Our target was dynein light chain roadblock, with this sequence: MSEVEATLQRINGHTGVLGTIIVNDEGEPVRATTVCNKDGTPVEDQVGTVKQYAELIPQLAQMARNMVRDLDPGNDLNFLRIRSLHHEIMVHSDPEFTLIVIQNPEATE

Our starting binder was an antibody Fv, with these heavy-chain and light-chain sequences: VH: QVQLVQSGAEVKKPGASVKVSCKAFGYTFTRYNIHWVRQAPGQGLEWVGWINPLFDVTRYAQKFQGRVTMTRDTSISTAYMELSRLRSDDTAVYYCARDTARSMDRLDSWGQGTMVTVSS VL: DIQMTQSPSSVSASVGDRVTIACQASQYISDELNWYQQRPGKAPQLLIYKASRLHSGVPSRFSGSGSGTDFTLTINSLQPEDFATYYCQQERLSPWTFGGGTKLEIK

Folding the sequences together gives this model.
């Protein structure tokens, strides 16, 4: 956790990060920063938003992992990035935890 | 208190279809995949396929592709496996089992099994 | 498909004995291997996952080891309830194939 925590703090310091969620292998969010709208204000339903990300994203990442292995049996999923109209969702998955970073896709460097 | 309860035994003739149900209790149905695994009498375990109940995405073993359909009804927390064009070598106990849809590394709860007998 | 070969196919042993069961994958699967116990007339039950991690509630006399293609399940000091059939399963590539099983019988 301490090395993961240090990594989270580096990510949270990046311009445009709207939120960061860590989900365990049972689907429970074990850490989450305040999730914000693009204008920097907190989203209204923090608990519901975090739960929704925690339910959906790890399951999608598993399917992406399966696809990568099917295309190339010696390969594995390292990183998944999803860009929608309003968000970019960056996902790193390991056997114990899933890291979810929510970012403004229009953020300047 | 996690429990998977399967439908009862079936006797079918060659060429028929069978649909086995698997009702989930004690957990959020859409957070776990459901696998189907069969075991012919006196034989080992054979993976048939799985379904992700949240996204309704399926994967079947190649030997069953075209004959098996896996579905679910999330309103009653139930998964189904339908096997068509039955042959005598499809006689087996069919199990449903769940895995975590996030890790896919273990089948931690199993149903009691459904015996399907195919005989002329 | 990844073929999983278990050996021996059966073994006779006495209460208190130590038993080792082998499982070999036809190609590299890292540590992505599970072990299941199946008692007669019952559904299989998860015993070990990720080659060496005990599932919750599994007695410590069970242990797993291995990586790559060669894996073992070891049962120390057999108890009467351990007489069952044991299956390995790889979780690396679909289909998630099982080994042929090892039947552990009372001597």

The site centred on a target helix running from about E55 to D70. Beside it lay the target's acidic loop of D25, E26, G27 and E28, its loop from P73 to D76, and its P95 and E96. The heavy chain covered the acidic loop and much of the helix, while the light chain sat around target R65, R69 and the other loops.

Here, heavy-chain and light-chain always refer to the antibody, and residues are numbered sequentially along each chain rather than by an antibody convention. Every structure and binding effect I describe was predicted by computation, not measured. Each mutant was built on the best design so far, the incumbent, and compared with it.

We began with light-chain K50G, in CDR-L2, where the lysine rested against target P95. The change left the antibody a much weaker predicted binder. The mutant could not be placed reliably on the target, so I can only infer that glycine gave up useful contact or made the loop too flexible.

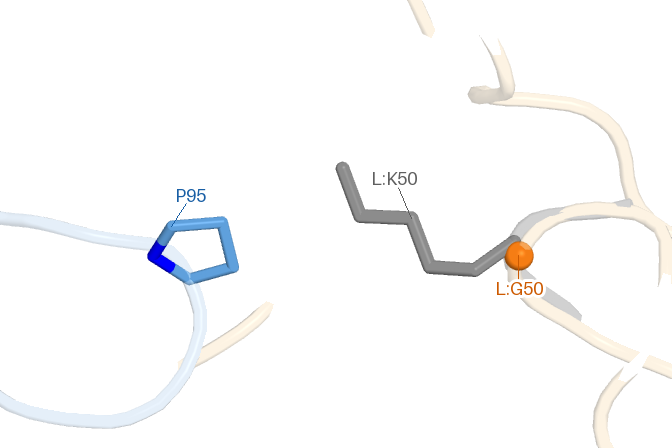
Light-chain K50G is overlaid on the earlier pose near target P95, with the old residue gray, the new one orange and the target blue. The close-ups each come from a single predicted structure, whose polar contacts are dashed; only those that persist from model to model count as bonds in the text.

Heavy-chain R102H altered a CDR-H3 arginine that lay against target E26, G27 and P58 and hydrogen-bonded to the backbone of that E26. The mutation compromised predicted affinity. No dependable binding arrangement emerged, but perhaps a rigid ring fitted poorly where a flexible side chain had threaded between loop and helix.

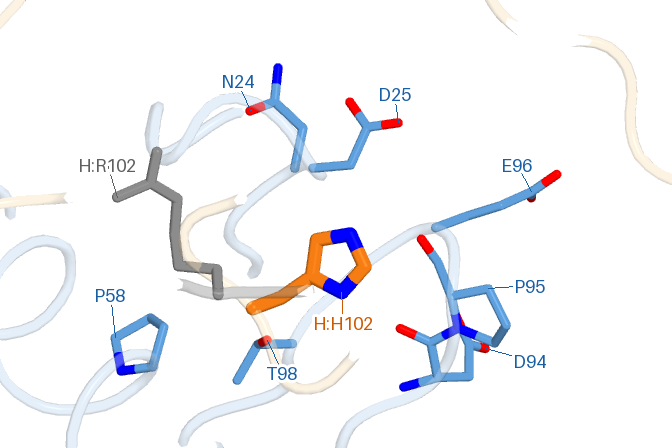
Heavy-chain R102H is shown with nearby target residues, including N24, D25, P58 and P95.

In the same loop came heavy-chain T100S. The threonine had hydrogen-bonded through its backbone to target Q62. This change made computed binding far weaker, and the pose became uncertain. Serine has the same backbone and keeps a hydroxyl, so the likelier loss was threonine's branching, which may have helped hold CDR-H3 in shape.

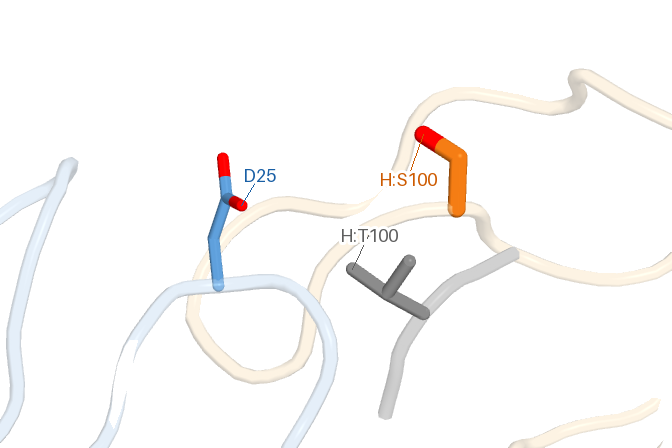
Heavy-chain T100S is superimposed on the earlier pose beside target D25.

Heavy-chain R106F replaced a CDR-H3 arginine that formed a salt bridge with target D25. The modelled interface was plausibly as stable as before, and the incumbent stayed. The phenylalanine found no lasting partner, heavy-chain R31 lost its hydrogen bond to target G27, and heavy-chain M104 left target Q62. However, heavy-chain S103 and M104 both reached target P95, which may have offset those losses.

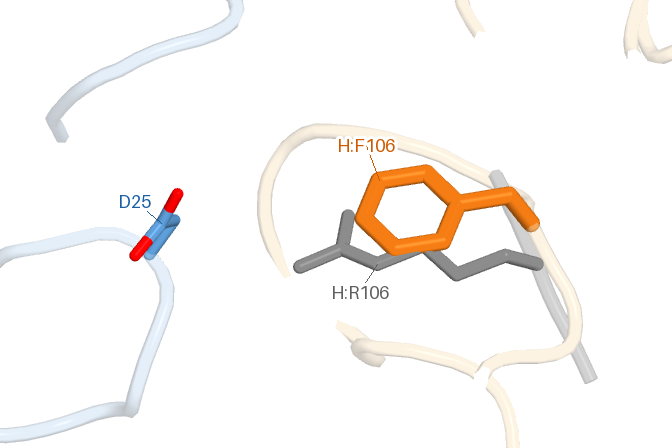
Heavy-chain R106F appears alongside target D25.

Heavy-chain R102V returned to the arginine lying across target E26, G27 and P58. With this change, the binder was predicted to grip the target more tightly than the incumbent did, so we carried it forward. Valine kept those neighbours and added target D25, although the arginine's hydrogen bond was gone. Heavy-chain R31 also lost its bond to target G27, and heavy-chain F55 its contact with target L60. A compact side chain apparently suited this spot well enough to outweigh all that.

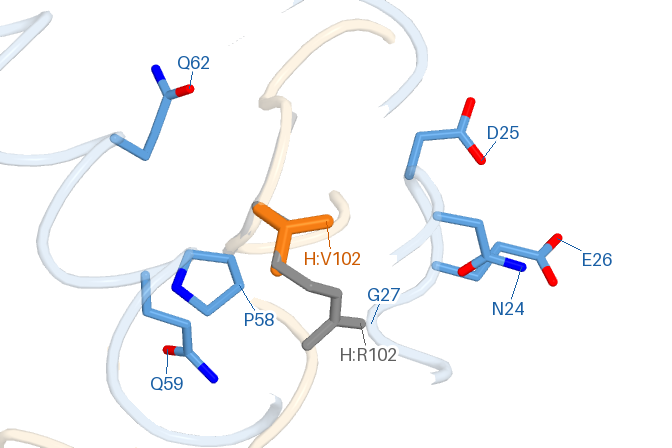
Heavy-chain R102V is shown among target residues including D25, E26, G27 and P58.

The next mutant paired heavy-chain N52L with heavy-chain M104F. The asparagine, in CDR-H2, hydrogen-bonded to target Q59 and touched target M63, while the methionine leaned on target Q62. Once both changes were made, the predicted interaction was severely undermined, with no trustworthy pose. Leucine's side chain cannot hydrogen-bond, and phenylalanine may have crowded the helix, but neither change was tested alone.

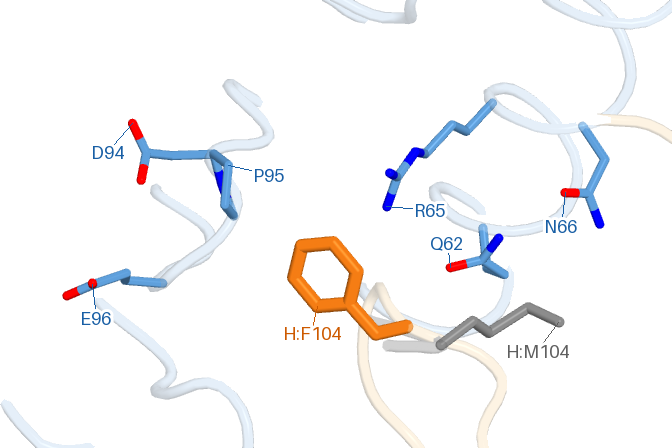
Heavy-chain M104F is drawn with target residues including Q62, R65 and N66.

Light-chain L93W, in CDR-L3, replaced a leucine nestled against target R69 and P73. It left the antibody a far weaker binder in the prediction. There were no reliable new contacts to inspect, though tryptophan's large ring was plausibly too much for the corner where the target's helix gave way to a loop.

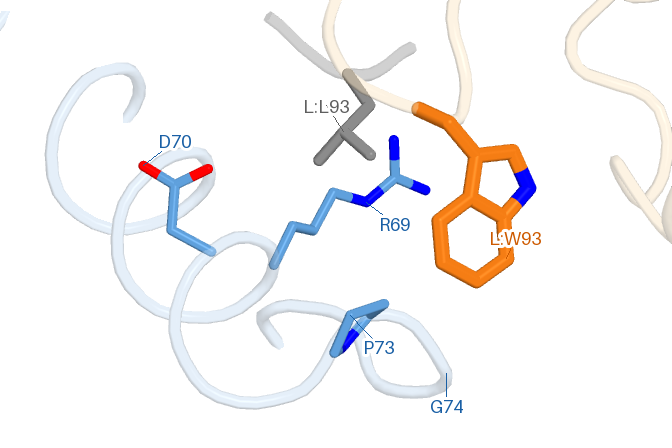
Light-chain L93W is shown beside target R69, D70, P73 and G74.

Then came light-chain E32Q, in CDR-L1. In the incumbent, this glutamate formed a salt bridge with target R69 but also sat near the like-charged target D76. The mutation sharply compromised computed affinity, and the model settled on no convincing pose. Glutamine keeps roughly the shape and drops the charge, which suggests that attraction to the arginine mattered more than repulsion from the aspartate.

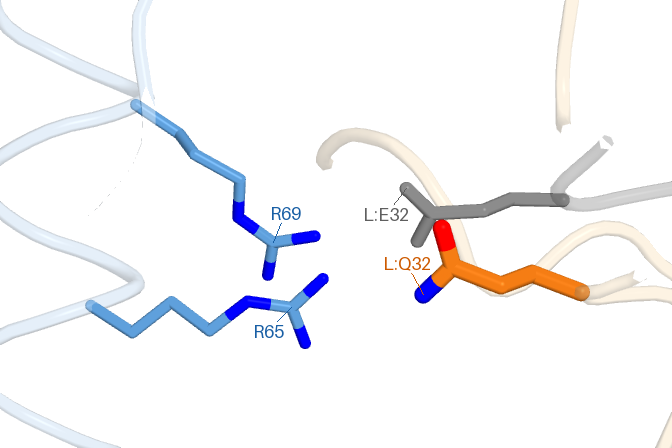
Light-chain E32Q appears with target R65 and R69.

Heavy-chain F55L changed a CDR-H2 phenylalanine lying on target L56, Q59 and M63. It made predicted binding much weaker. The mutant's position on the target was unresolved, but my reading is that leucine, although hydrophobic, could not cover this largely nonpolar stretch of helix as a broad, flat ring did.

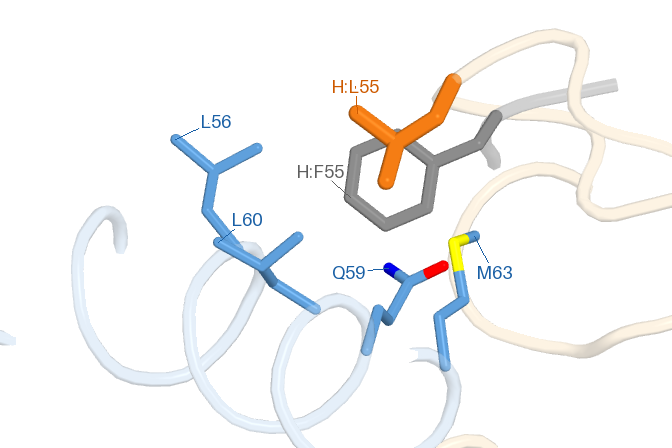
Heavy-chain F55L is shown against target L56, Q59, L60 and M63.

Heavy-chain S103W enlarged a CDR-H3 serine that only grazed target D25 and Q62. The modelled interface was plausibly far less stable afterwards, and no credible pose remained. Light contact need not mean spare room, and tryptophan may have collided with the target or distorted its own loop.

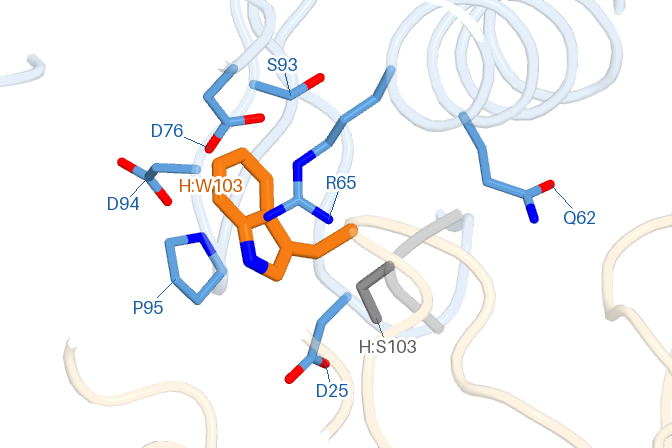
Heavy-chain S103W is drawn among target residues including D25, Q62, R65 and P95.

Another mutant combined heavy-chain D105N with light-chain L93W. The aspartate had no persistent contact with the target, and the leucine sat against target R69 and P73. With both changes, the binder was expected to grip far more loosely than the incumbent, and it could not be positioned with confidence. The tryptophan alone had already done comparable harm, so we learned little about the aspartate.

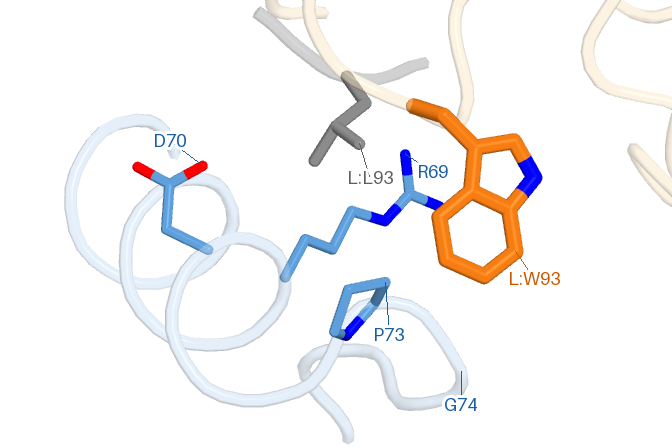
Light-chain L93W, from the paired changes, appears near target R69, D70, P73 and G74.

Light-chain K50W and R92I also came together. The lysine now just brushed target P95. The arginine lay against target R69 despite their shared charge, bonded to it through its own backbone, and hydrogen-bonded to the backbone of target N75. Once these changes were made, the computed interaction was greatly undermined, leaving no clear pose. Losing the arginine's polar reach or adding tryptophan's bulk could have been responsible, and we could not separate the two.

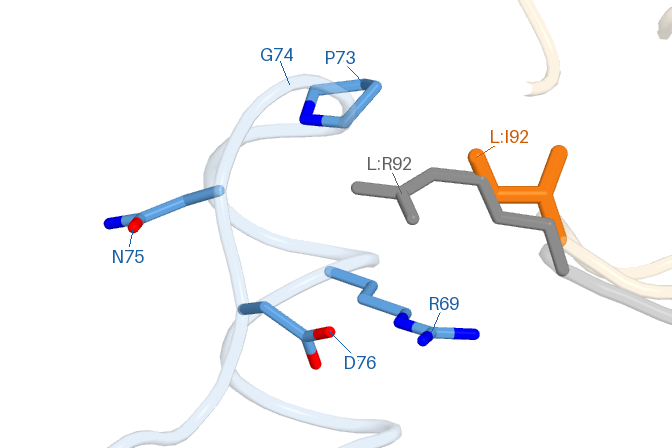
Light-chain R92I is overlaid on the earlier pose near target R69 and P73 through D76.

Light-chain E91S shortened a CDR-L3 glutamate that scarcely reached target R69. The change left the antibody a stronger predicted binder, and it joined heavy-chain R102V in the incumbent. Serine was just as marginal a neighbour of that arginine, so the contacts did not explain the gain. Removing a partly buried charge is one possibility.

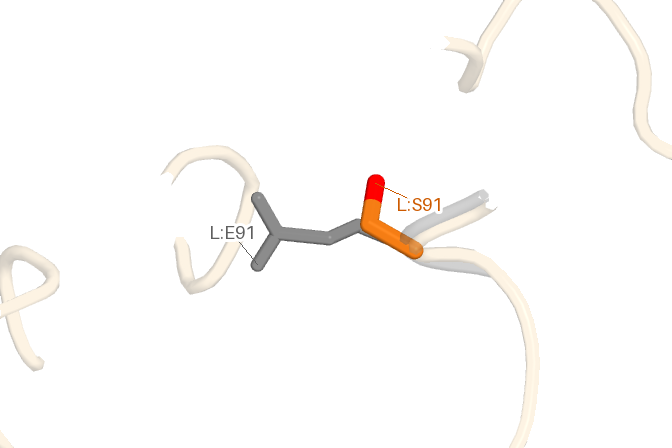
Light-chain E91S is shown with no target residue near enough to draw.

Next was heavy-chain T100P. In this incumbent, the threonine hydrogen-bonded to the backbone of target D25. The mutation spared predicted affinity without raising it, so the incumbent stayed. Proline only skimmed that aspartate, while heavy-chain V102 picked up contact with target E26 and G27. Set beside the serine mutant, this suggested that the position needed conformational restraint more than a hydroxyl.

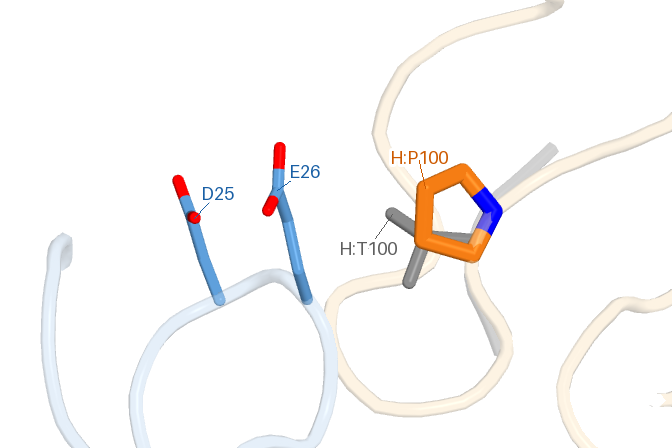
Heavy-chain T100P appears beside target D25 and E26.

Heavy-chain M104T replaced the CDR-H3 methionine resting on target Q62. It made computed binding essentially no different and was not kept. Threonine stayed against the glutamine and added a hydrogen bond to it, perhaps compensating for its smaller nonpolar surface.

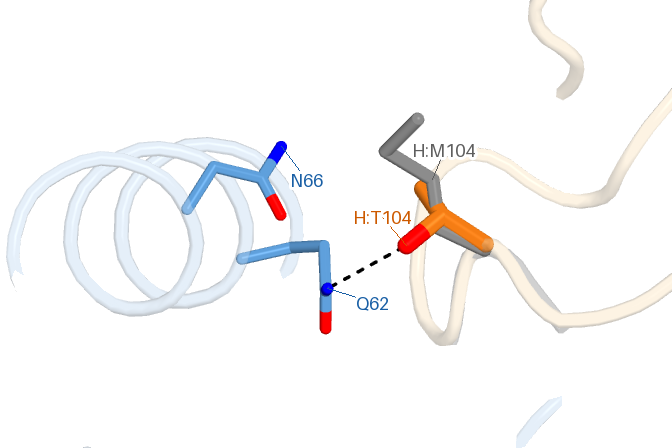
Heavy-chain M104T is drawn with target Q62 and N66.

Heavy-chain T100P then came paired with heavy-chain V102N. The threonine had bonded to the backbone of target D25, and the valine had pressed against target D25 and P58. The predicted interface was plausibly more stable, and both changes entered the incumbent.

Proline again made only glancing contact. Asparagine kept the valine's neighbours, hydrogen-bonded to the backbone of target N24, and used its own backbone to bond to target Q62. Elsewhere, heavy-chain R31 gained a hydrogen bond to the backbone of target E26, and the backbone of heavy-chain S103 bonded to target R65. Since proline alone had been neutral, the gain probably came from the small, polar asparagine, though it may have needed the proline nearby.

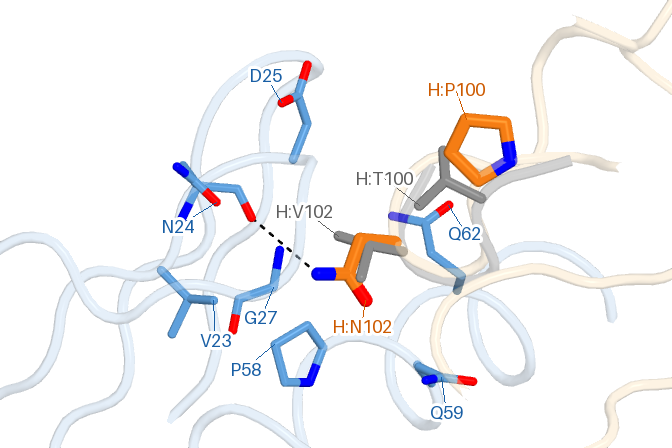
Heavy-chain V102N and T100P are shown among target residues including N24, D25, P58 and Q62.

Heavy-chain R106Y replaced an arginine that by now made only faint contact with target D25. With this change, the binder was predicted to grip more loosely than the incumbent. Tyrosine made no sustained contact. Light-chain E32 gained a salt bridge to target R65, but heavy-chain S103 lost its bond to that residue and heavy-chain N102 lost contact with target D25. Phenylalanine had been tolerated here in the starting design, so either the added hydroxyl or the altered loop may have made the difference.

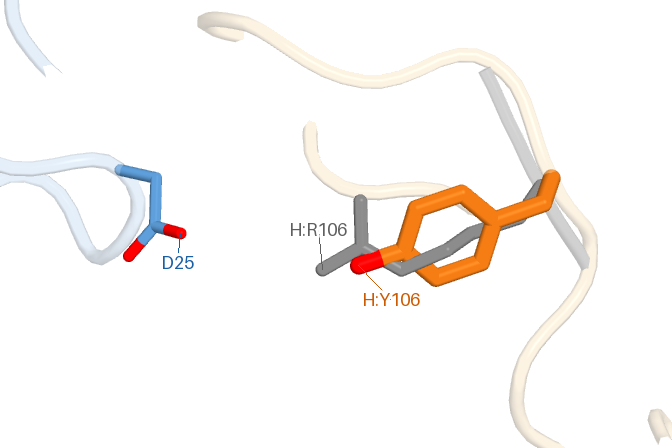
Heavy-chain R106Y appears next to target D25.

The best design overall therefore carried heavy-chain T100P and R102N, with light-chain E91S. Its predicted binding was far better than the start's, although its modelled interface was only moderately certain.

Its sequences were: VH: QVQLVQSGAEVKKPGASVKVSCKAFGYTFTRYNIHWVRQAPGQGLEWVGWINPLFDVTRYAQKFQGRVTMTRDTSISTAYMELSRLRSDDTAVYYCARDPANSMDRLDSWGQGTMVTVSS VL: DIQMTQSPSSVSASVGDRVTIACQASQYISDELNWYQQRPGKAPQLLIYKASRLHSGVPSRFSGSGSGTDFTLTINSLQPEDFATYYCQQSRLSPWTFGGGTKLEIK

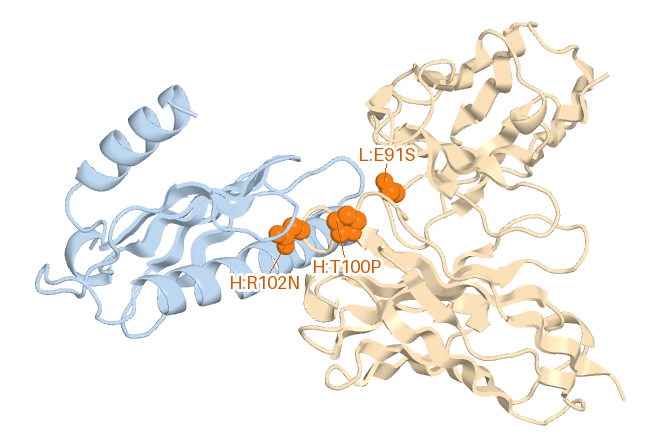
The whole final complex is shown with the target pale blue, the binder pale orange and the side chains that differ from the start as orange spheres.

So what did this target want from a binder? Along the helix, the predictions favored aromatic heavy-chain F55 over target L56, Q59 and M63, a negative charge at light-chain 32 facing target R69, and a modestly sized hydrophobic residue at light-chain 93. Polar contacts from heavy-chain R31, N52 and R59 and light-chain R53 and R92 also supported the modelled interface, though none was tested alone.

In CDR-H3, the predictions favored a compact residue at heavy-chain 102, best of all asparagine reaching the target's backbone, with proline at heavy-chain 100. Threonine had served equally well at heavy-chain 100 alongside the valine, and heavy-chain 104 accepted methionine or threonine. Serine was preferred to tryptophan at heavy-chain 103 and, over in CDR-L3, to glutamate at light-chain 91.

They argued against glycine at light-chain 50, serine at heavy-chain 100, leucine at heavy-chain 55 and a neutral glutamine at light-chain 32. They also gave no encouragement to added aromatic bulk, since no mutant that introduced an aromatic ring improved predicted binding.